# Replacing side chains in a nanobody against an AsnC family regulator

The target is an AsnC family transcriptional regulator from the Terrabacteria group.

Target sequence: MITAFVMIQARRELIPETGEAIAELPGVAEVYSVTGEWDLIALLRLTDFEQLDDVVTMGLRKMPGVERTQTFLAFRAYPKKLLEQGFGLGSEAIE

Starting nanobody, numbered sequentially along the chain: EVQLLESGGGEVQPGGSLRLSCAASGFTYGTLWMSWYRQAPGKQREWVSIITQKGNILYAESVKGRFTISRDNAKNTLYLQMSSLRAEDTAVYYCARLERLGPSPPAPLYLYWGQGTLVTVKP

A model of the two together, with the target as the first chain:
């Protein structure tokens, strides 16, 4: 599993629509509108490096509302640990 | 493999209308979006309009209100209804489709282009 964050500058009048269009692409898990110099951040969850190039180059950079992108490939994640070596009993609902 | 064939171009007077069609043939595992681009003589290719898989539609500012993109998924055909045409709309118009090449994620993506159809708006 490869995780990448793509910073996106989009045409101003099309930011929400561009975000929705990007979220339709395979390998895109989430898209956020953000403050600062970038307009959107896409969270990508991919299986290999070739898929990353395909999604960024063909999906994102060819998307007409997208003006620029910058990709950050994640080396390592620091997830919040789950309770003591596993999941609780919550998958079996208590009613 | 997907092949795209544009049609409907021609000469028209200013203020006139044309309807472009782009018929797709070949098999893919799904289309993510379809779009129209154009290239005027001596200029770079520019985007005109896009329709996504879920039906989201975007237009370039220069054509908004005058052009309407649509599709017929049963006929695998993309359309561009152009109205209120101006001299600056003279260009070769290309359709493009972003296609998935495999049955399940992760699958390769490929952007297919047609050969173009010429639209000339006479003075």
């Amino acid at each position: 599993m490869i995780t990448a964050f793509v910073m996106i500058q989009a045409r101003r009048e099309l930011i929400p629509e561009t975000g929705e269009a990007i979220a339709e692409l395979p390998g895109v898990a989430e898209v956020y509108s953000v403050t600062g110099e970038w307009d959107l951040i896409a969270l990508l969850r991919l299986t290999d490096f070739e898929q990353l190039d395909d999604v960024v180059t063909m999906g994102l950079r060819k998307m007409p509302g997208v003006e620029r992108t910058q990709t950050f490939l994640a080396f390592r994640a620091y997830p919040k640990k789950l309770l003591e070596q596993g999941f609780g009993l919550g998958s079996e609902a208590i009613e | 493999e997907v092949q795209l064939l544009e049609s409907g171009g021609g000469e028209v007077q200013p203020g006139g209308s044309l309807r472009l069609s782009c018929a797709a043939s070949g098999f893919t595992y799904g289309t993510l979006w379809m779009s129209w681009y154009r290239q005027a003589p001596g200029k770079q290719r520019e985007w005109v309009s896009i329709i996504t898989q879920k039906g989201n539609i975007l237009y370039a500012e220069s054509v908004k209100g005058r052009f309407t993109i649509s599709r017929d998924n049963a006929k695998n055909t993309l359309y561009l209804q152009m109205s209120s045409l101006r001299a600056e709309d003279t260009a070769v118009y290309y359709c493009a489709r972003l296609e998935r090449l495999g049955p399940s994620p992760p699958a390769p993506l490929y952007l297919y282009w047609g050969q173009g159809t010429l639209v000339t708006v006479k003075p």

All structures and binding changes here come from computed predictions, not measurements.

## L58M+P108S

Does predicted binding to the target go down after L58M+P108S?

Result: No, it goes up sharply, and this mutant becomes the current lead.

In the binder's CDR2, L58 rests against target L14 and E17. Methionine keeps both contacts and also reaches the target's helical T18. In CDR3, P108 only grazes target D54, whereas serine makes a backbone hydrogen bond to it, and neighboring binder L109 gains one too. The replacements arrive together, so this comparison cannot divide the credit.

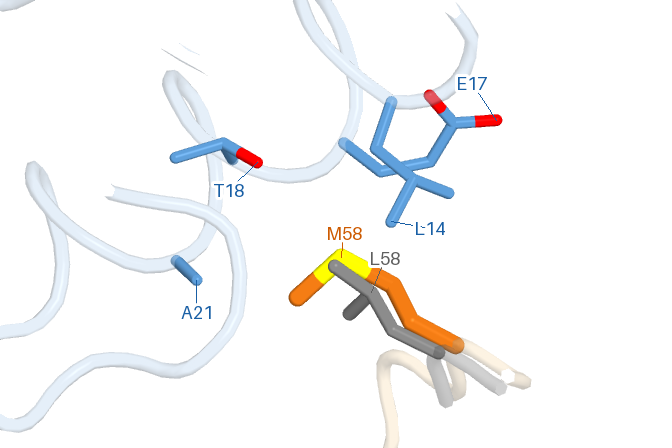
L58M beside target L14, E17, T18 and A21, with the old side chain in gray, the new one in orange and target residues in blue. In every panel, a dashed line is a polar contact in that particular model; a bond that most other predictions lack is treated as absent in the text.

## Y59W

Could Y59W cost the binder some of its predicted grip?

Result: Yes, the modelled grip loosens, so Y59 stays.

This CDR2 position just brushes target L14, whether it holds tyrosine or tryptophan. The contacts do not explain the loss.

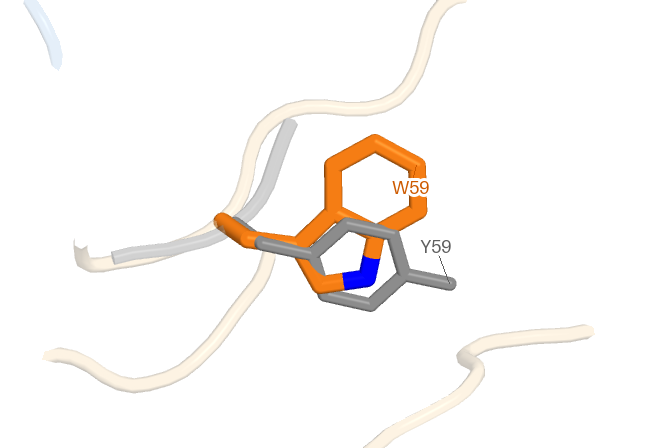
Y59W, with no target residue near enough to be drawn.

## L32W

Is L32W predicted to bind better than the current lead, worse, or the same?

Result: Much worse, by the prediction.

L32 in CDR1 lies against the target's loop residues L25 and P26. Tryptophan adds contact with target E24, but binder L109 loses both its packing and its backbone hydrogen bond with target D54. The larger ring may gain its local contact at the price of unsettling CDR3.

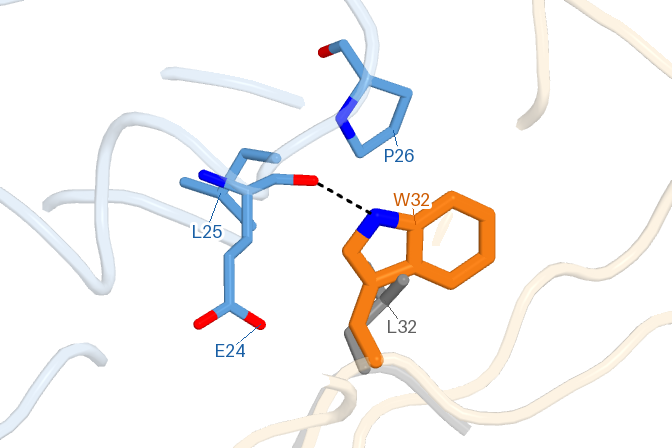
L32W beside target E24, L25 and P26.

## P106Y

Is the P106Y mutant expected to bind more tightly than the current lead?

Result: No, predicted binding is weaker.

P106 in CDR3 leans on Q51 in a target helix. Tyrosine keeps that contact and extends to target P26, while binder L111 comes away from target K62. Accommodating this particular side chain may disturb the later part of CDR3.

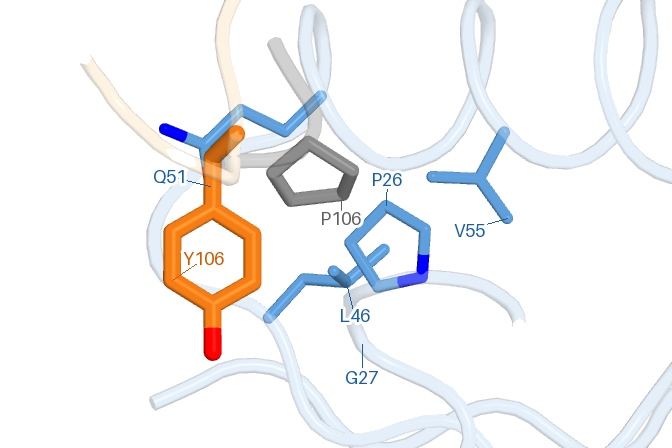
P106Y among target P26, G27, L46, Q51 and V55.

## S35R

How would S35R change the modelled interaction?

Result: It is predicted to weaken it greatly.

The binder's small S35, in CDR1, makes only glancing contact with target P64. With arginine there, the complex has no reliable predicted arrangement, so new contacts cannot be read. A long, charged side chain may simply lack room.

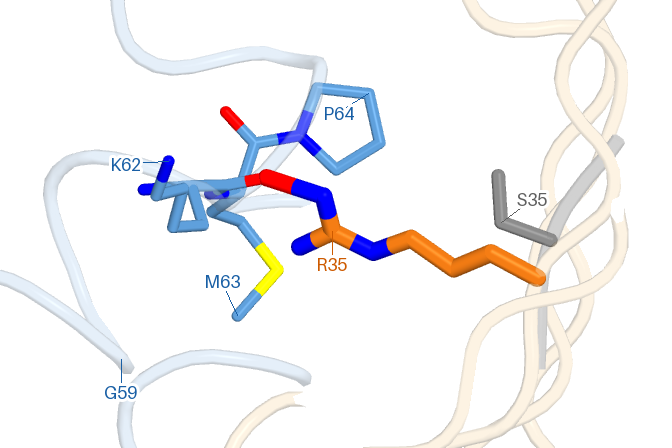
S35R near target G59, K62, M63 and P64.

## P106A

Does P106A gain or lose predicted affinity relative to the current lead?

Result: Neither. Computed affinity is about level, and the current lead keeps proline.

Where the binder's proline sits against target Q51, alanine only skims Q51 and T47. Giving up that packing costs little, which suggests that the proline ring contributes little to the interface.

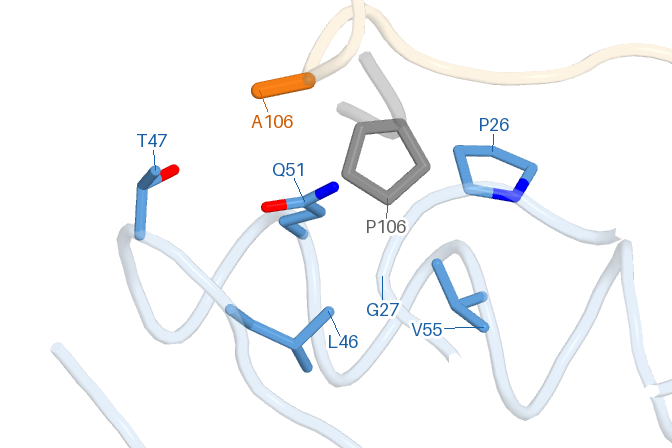
P106A with nearby target residues, including P26, T47, Q51 and V55.

## L109K

After L109K, does predicted binding fall?

Result: Yes, it falls steeply in the model.

L109 in CDR3 touches target D54 and makes a backbone hydrogen bond to it. Lysine forms a salt bridge with D54 and contacts the target's M58, but the backbone bond is gone. A charge pair looks attractive, yet it may not repay the lost bond and the cost of stripping water from lysine.

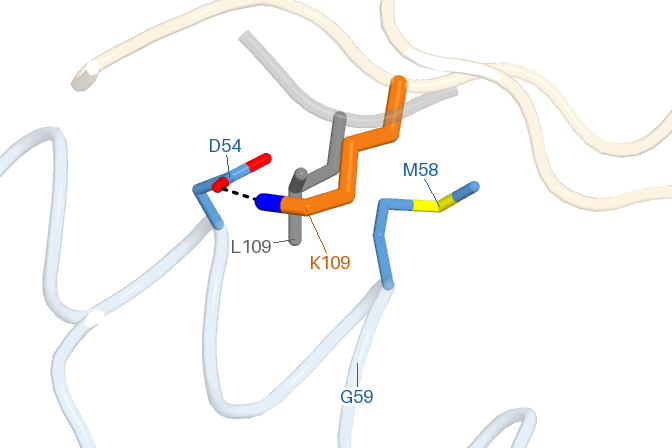
L109K beside target D54, M58 and G59.

## N56V

Might N56V loosen the binder's modelled hold on the target?

Result: No, the predicted hold tightens, and N56V joins the current lead.

In CDR2, N56 hydrogen bonds to target E24. Valine gives up that bond and settles against E17 on the same helix, while binder L109 shifts its packing from target D54 to P26. Glutamate has a nonpolar stem beneath its charged tip, which plausibly suits a compact hydrophobic neighbor.

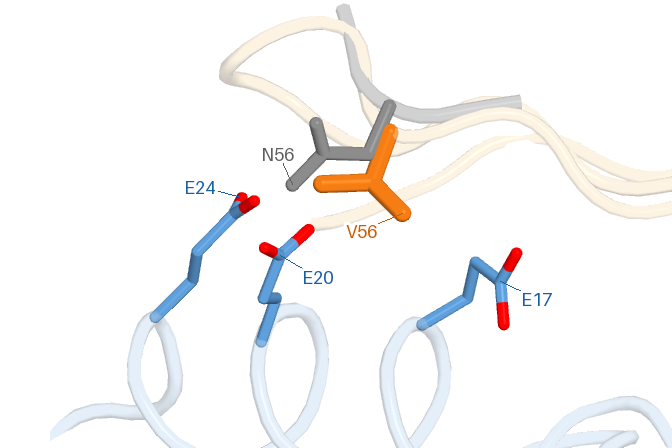
N56V beside target E17, E20 and E24.

## M58L+S104G

For predicted binding, is M58L+S104G better than the current lead, worse, or the same?

Result: Far worse, as modelled, so neither replacement is kept.

Leucine at binder position 58 retains target L14 and E17 but loses T18. In CDR3, S104 brushes the target's last residue, E95, and glycine has no consistent partner. Binder V56 and L109 pick up contacts with target E20 and D54, respectively, without rescuing the mutant. Either leucine's shorter reach or a floppier CDR3 could contribute.

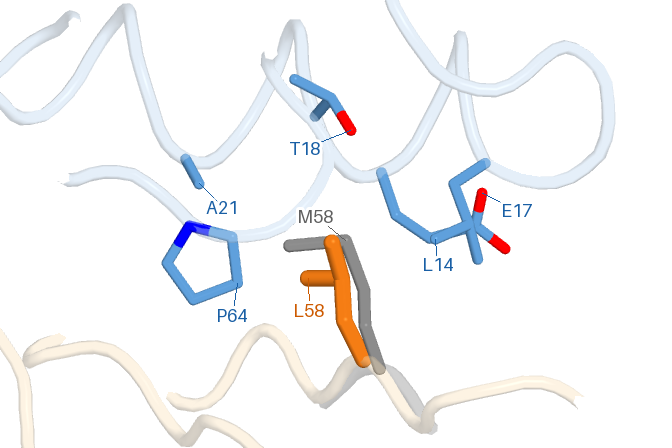
M58L among target L14, E17, T18, A21 and P64.

## K54E+L109Y

Does K54E+L109Y bind more tightly than the current lead in the prediction?

Result: No, computed binding is much weaker.

In the current lead, binder K54 in CDR2 lies along target E24 and makes a backbone hydrogen bond to it. Binder L109 touches target P26 and bonds to D54. The mutant cannot be placed on the target with confidence. Glutamate might repel E24, and tyrosine might crowd the CDR3 contact, but their effects cannot be separated.

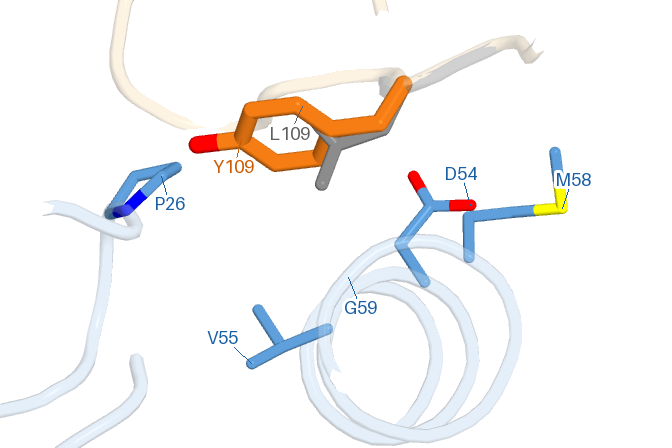
L109Y laid onto the earlier design's pose, near target P26, D54, V55, M58 and G59.

## M58N+S108H

What would M58N+S108H do to the predicted interaction?

Result: It would weaken it severely, according to the model.

Binder M58 spans target L14, E17 and T18, while S108 now touches target D54 only lightly. The mutant yields no trustworthy arrangement. Short, polar asparagine seems a poor substitute for methionine's packing, although histidine may share the blame.

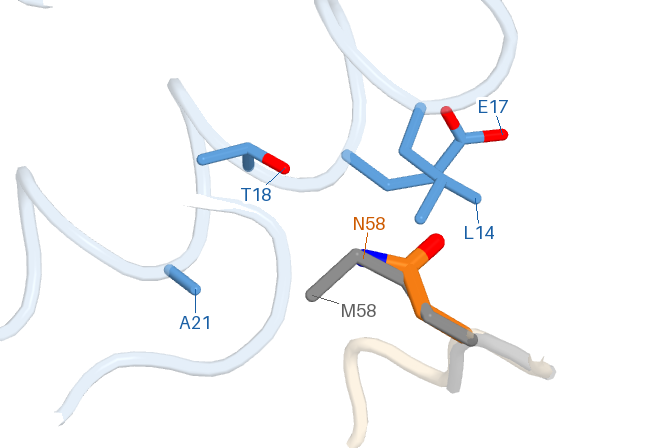
M58N near target L14, E17, T18 and A21.

## M58L

Does M58L alone lose or gain computed affinity?

Result: It loses a great deal of predicted affinity, so methionine stays.

Leucine again meets target L14 and E17 but misses T18, and a new contact between binder V56 and target E20 does not compensate. This mutant isolates binder position 58. Both side chains are hydrophobic and similar in size, so methionine's advantage probably lies in its longer, unbranched, flexible shape.

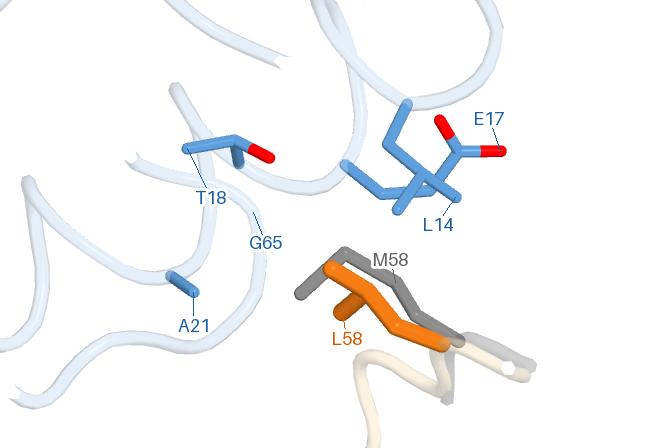
M58L beside target L14, E17, T18, A21 and G65.

## L109Q

Does modelled binding drop with L109Q?

Result: No, predicted binding stays about level, and the current lead keeps leucine.

Glutamine gives up the binder's contact with target P26, but lies against target D54, adds a hydrogen bond to it and preserves the backbone bond. A neutral polar residue is therefore tolerated. The contrast with lysine suggests that keeping the backbone bond, or avoiding a charge, matters more here than hydrophobicity.

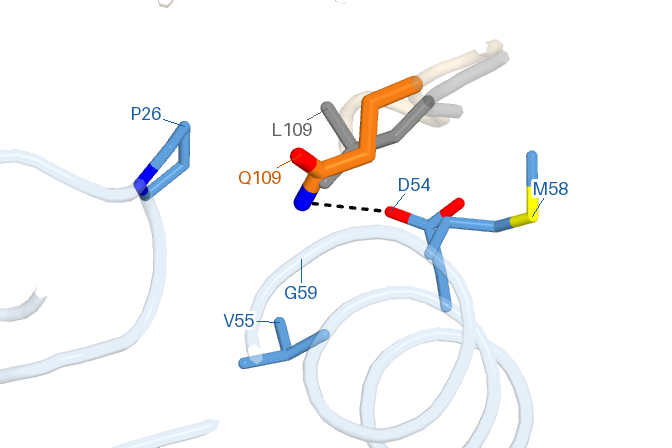
L109Q among target P26, D54, V55, M58 and G59.

## L111W

Could L111W take away some of the binder's predicted grip?

Result: No, the computed grip tightens, and L111W enters the current lead.

L111 in CDR3 rests on target K62. Tryptophan keeps that contact, covers the target's M58 and hydrogen bonds to its backbone. An indole offers both a broad face and an NH donor, which seems to suit this helix.

The rest of the interface adjusts too. Binder W33 leaves target K62 for A21 and L25, bonding to the backbone of A21. Binder W47 loses target R11, and binder M58 loses target T18, so that particular methionine contact appears dispensable.

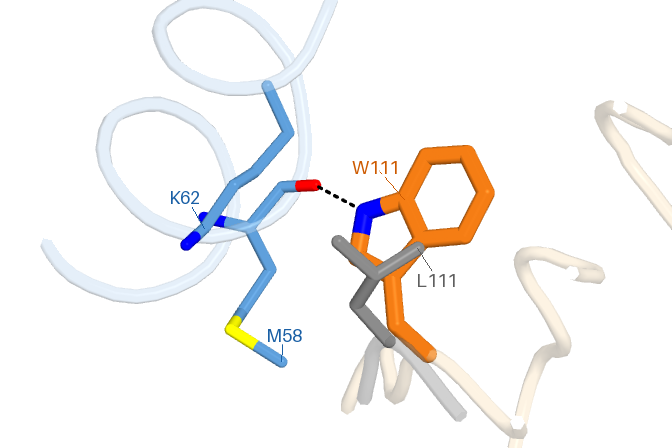
L111W beside target M58 and K62.

## V56Y

Does V56Y come out better than the current lead, worse, or the same in predicted binding?

Result: Much worse in the model, so valine stays.

Binder V56 now nestles against target E17 and E20. Tyrosine touches E20 and hydrogen bonds to it, but loses E17. Binder W33 trades its bond to target A21 for one to E24, and binder W111 loses its packing against target M58. The big ring probably nudges the binder out of its favored fit.

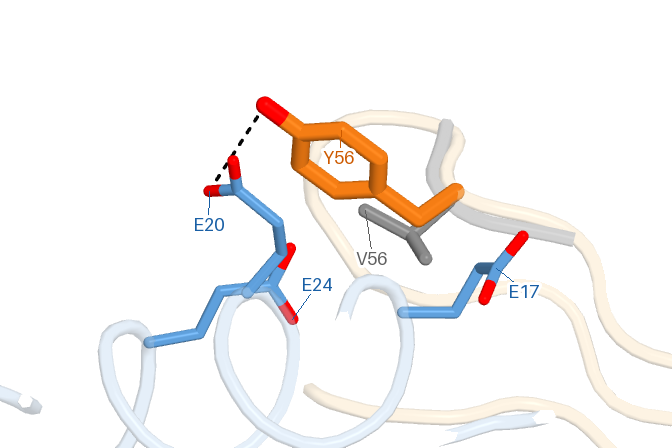
V56Y beside target E17, E20 and E24.

## P106F

Is P106F predicted to bind more tightly than the current lead?

Result: No, modelled binding is essentially unchanged, and proline remains.

In the current lead, binder P106 only skims target T47, D48 and Q51. Phenylalanine makes fuller contact with T47 and Q51 for no clear benefit. Since this ring is tolerated, size alone is unlikely to explain the tyrosine result. Its hydroxyl, or the different lead it was tried in, may matter.

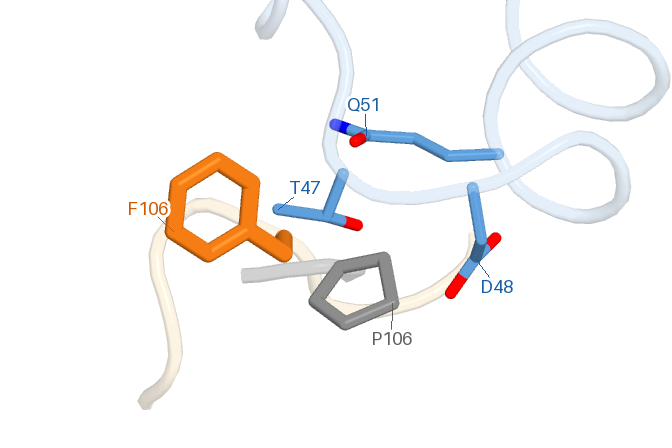
P106F beside target T47, D48 and Q51.

## M58W

Does M58W gain or lose predicted affinity against the current lead?

Result: Predicted affinity drops heavily, and the replacement is not kept.

Binder M58 now fits among target L14, E17 and M63. With tryptophan, the prediction settles on no dependable complex. A rigid double ring is probably too bulky for a space that a slender chain can follow.

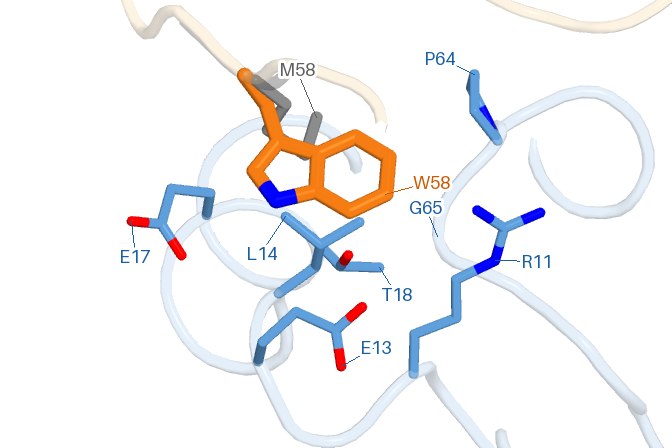
M58W laid onto the earlier design's pose, near target residues including L14, E17, T18 and P64.

## What this target wants from a binder

The best design in the series carries N56V+L58M+P108S+L111W. It is predicted to bind far better than the starting nanobody, and its interface is modelled with confidence.

Final sequence: EVQLLESGGGEVQPGGSLRLSCAASGFTYGTLWMSWYRQAPGKQREWVSIITQKGVIMYAESVKGRFTISRDNAKNTLYLQMSSLRAEDTAVYYCARLERLGPSPPASLYWYWGQGTLVTVKP

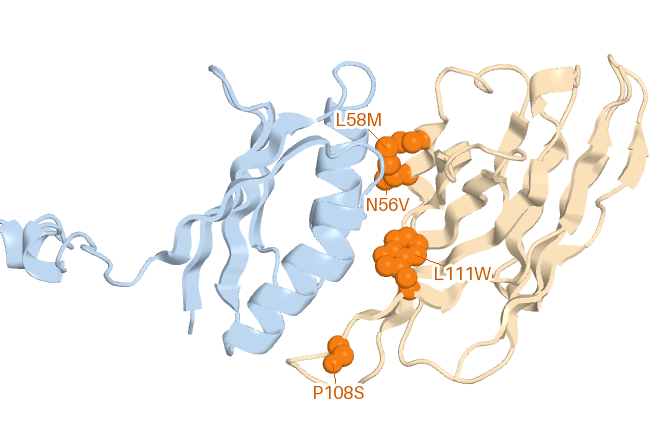
The final complex, with the target in pale blue, the binder in pale orange and the side chains that differ from the start as orange spheres.

In CDR2, the predictions favor side chains shaped to the target's L14 and the helix from E17 to E24. Binder position 58 does best with flexible methionine, far ahead of leucine or tryptophan. At position 56, compact valine beats asparagine and tyrosine, even though both make hydrogen bonds. Binder T52, Q53 and K54 hold target E24 through hydrogen bonds in both the starting and final designs.

In CDR3, the predictions favor tryptophan at 111, against target M58 and K62, and an uncharged residue at 109, leucine or glutamine, that preserves the backbone bond to target D54. Serine at 108 is carried along, but its own contribution is never isolated. Position 106 accepts proline, alanine or phenylalanine, while tyrosine fares worse.

Binder L32, W33, W47 and I50 supply further hydrophobic contact around target L25, P26, M63 and P64, though only L32 is varied here. The predictions argue against tryptophan at binder positions 32 and 59, arginine at 35 and lysine at 109. More broadly, they disfavor replacements that buy an extra contact, hydrogen bond or salt bridge at the expense of the surrounding fit.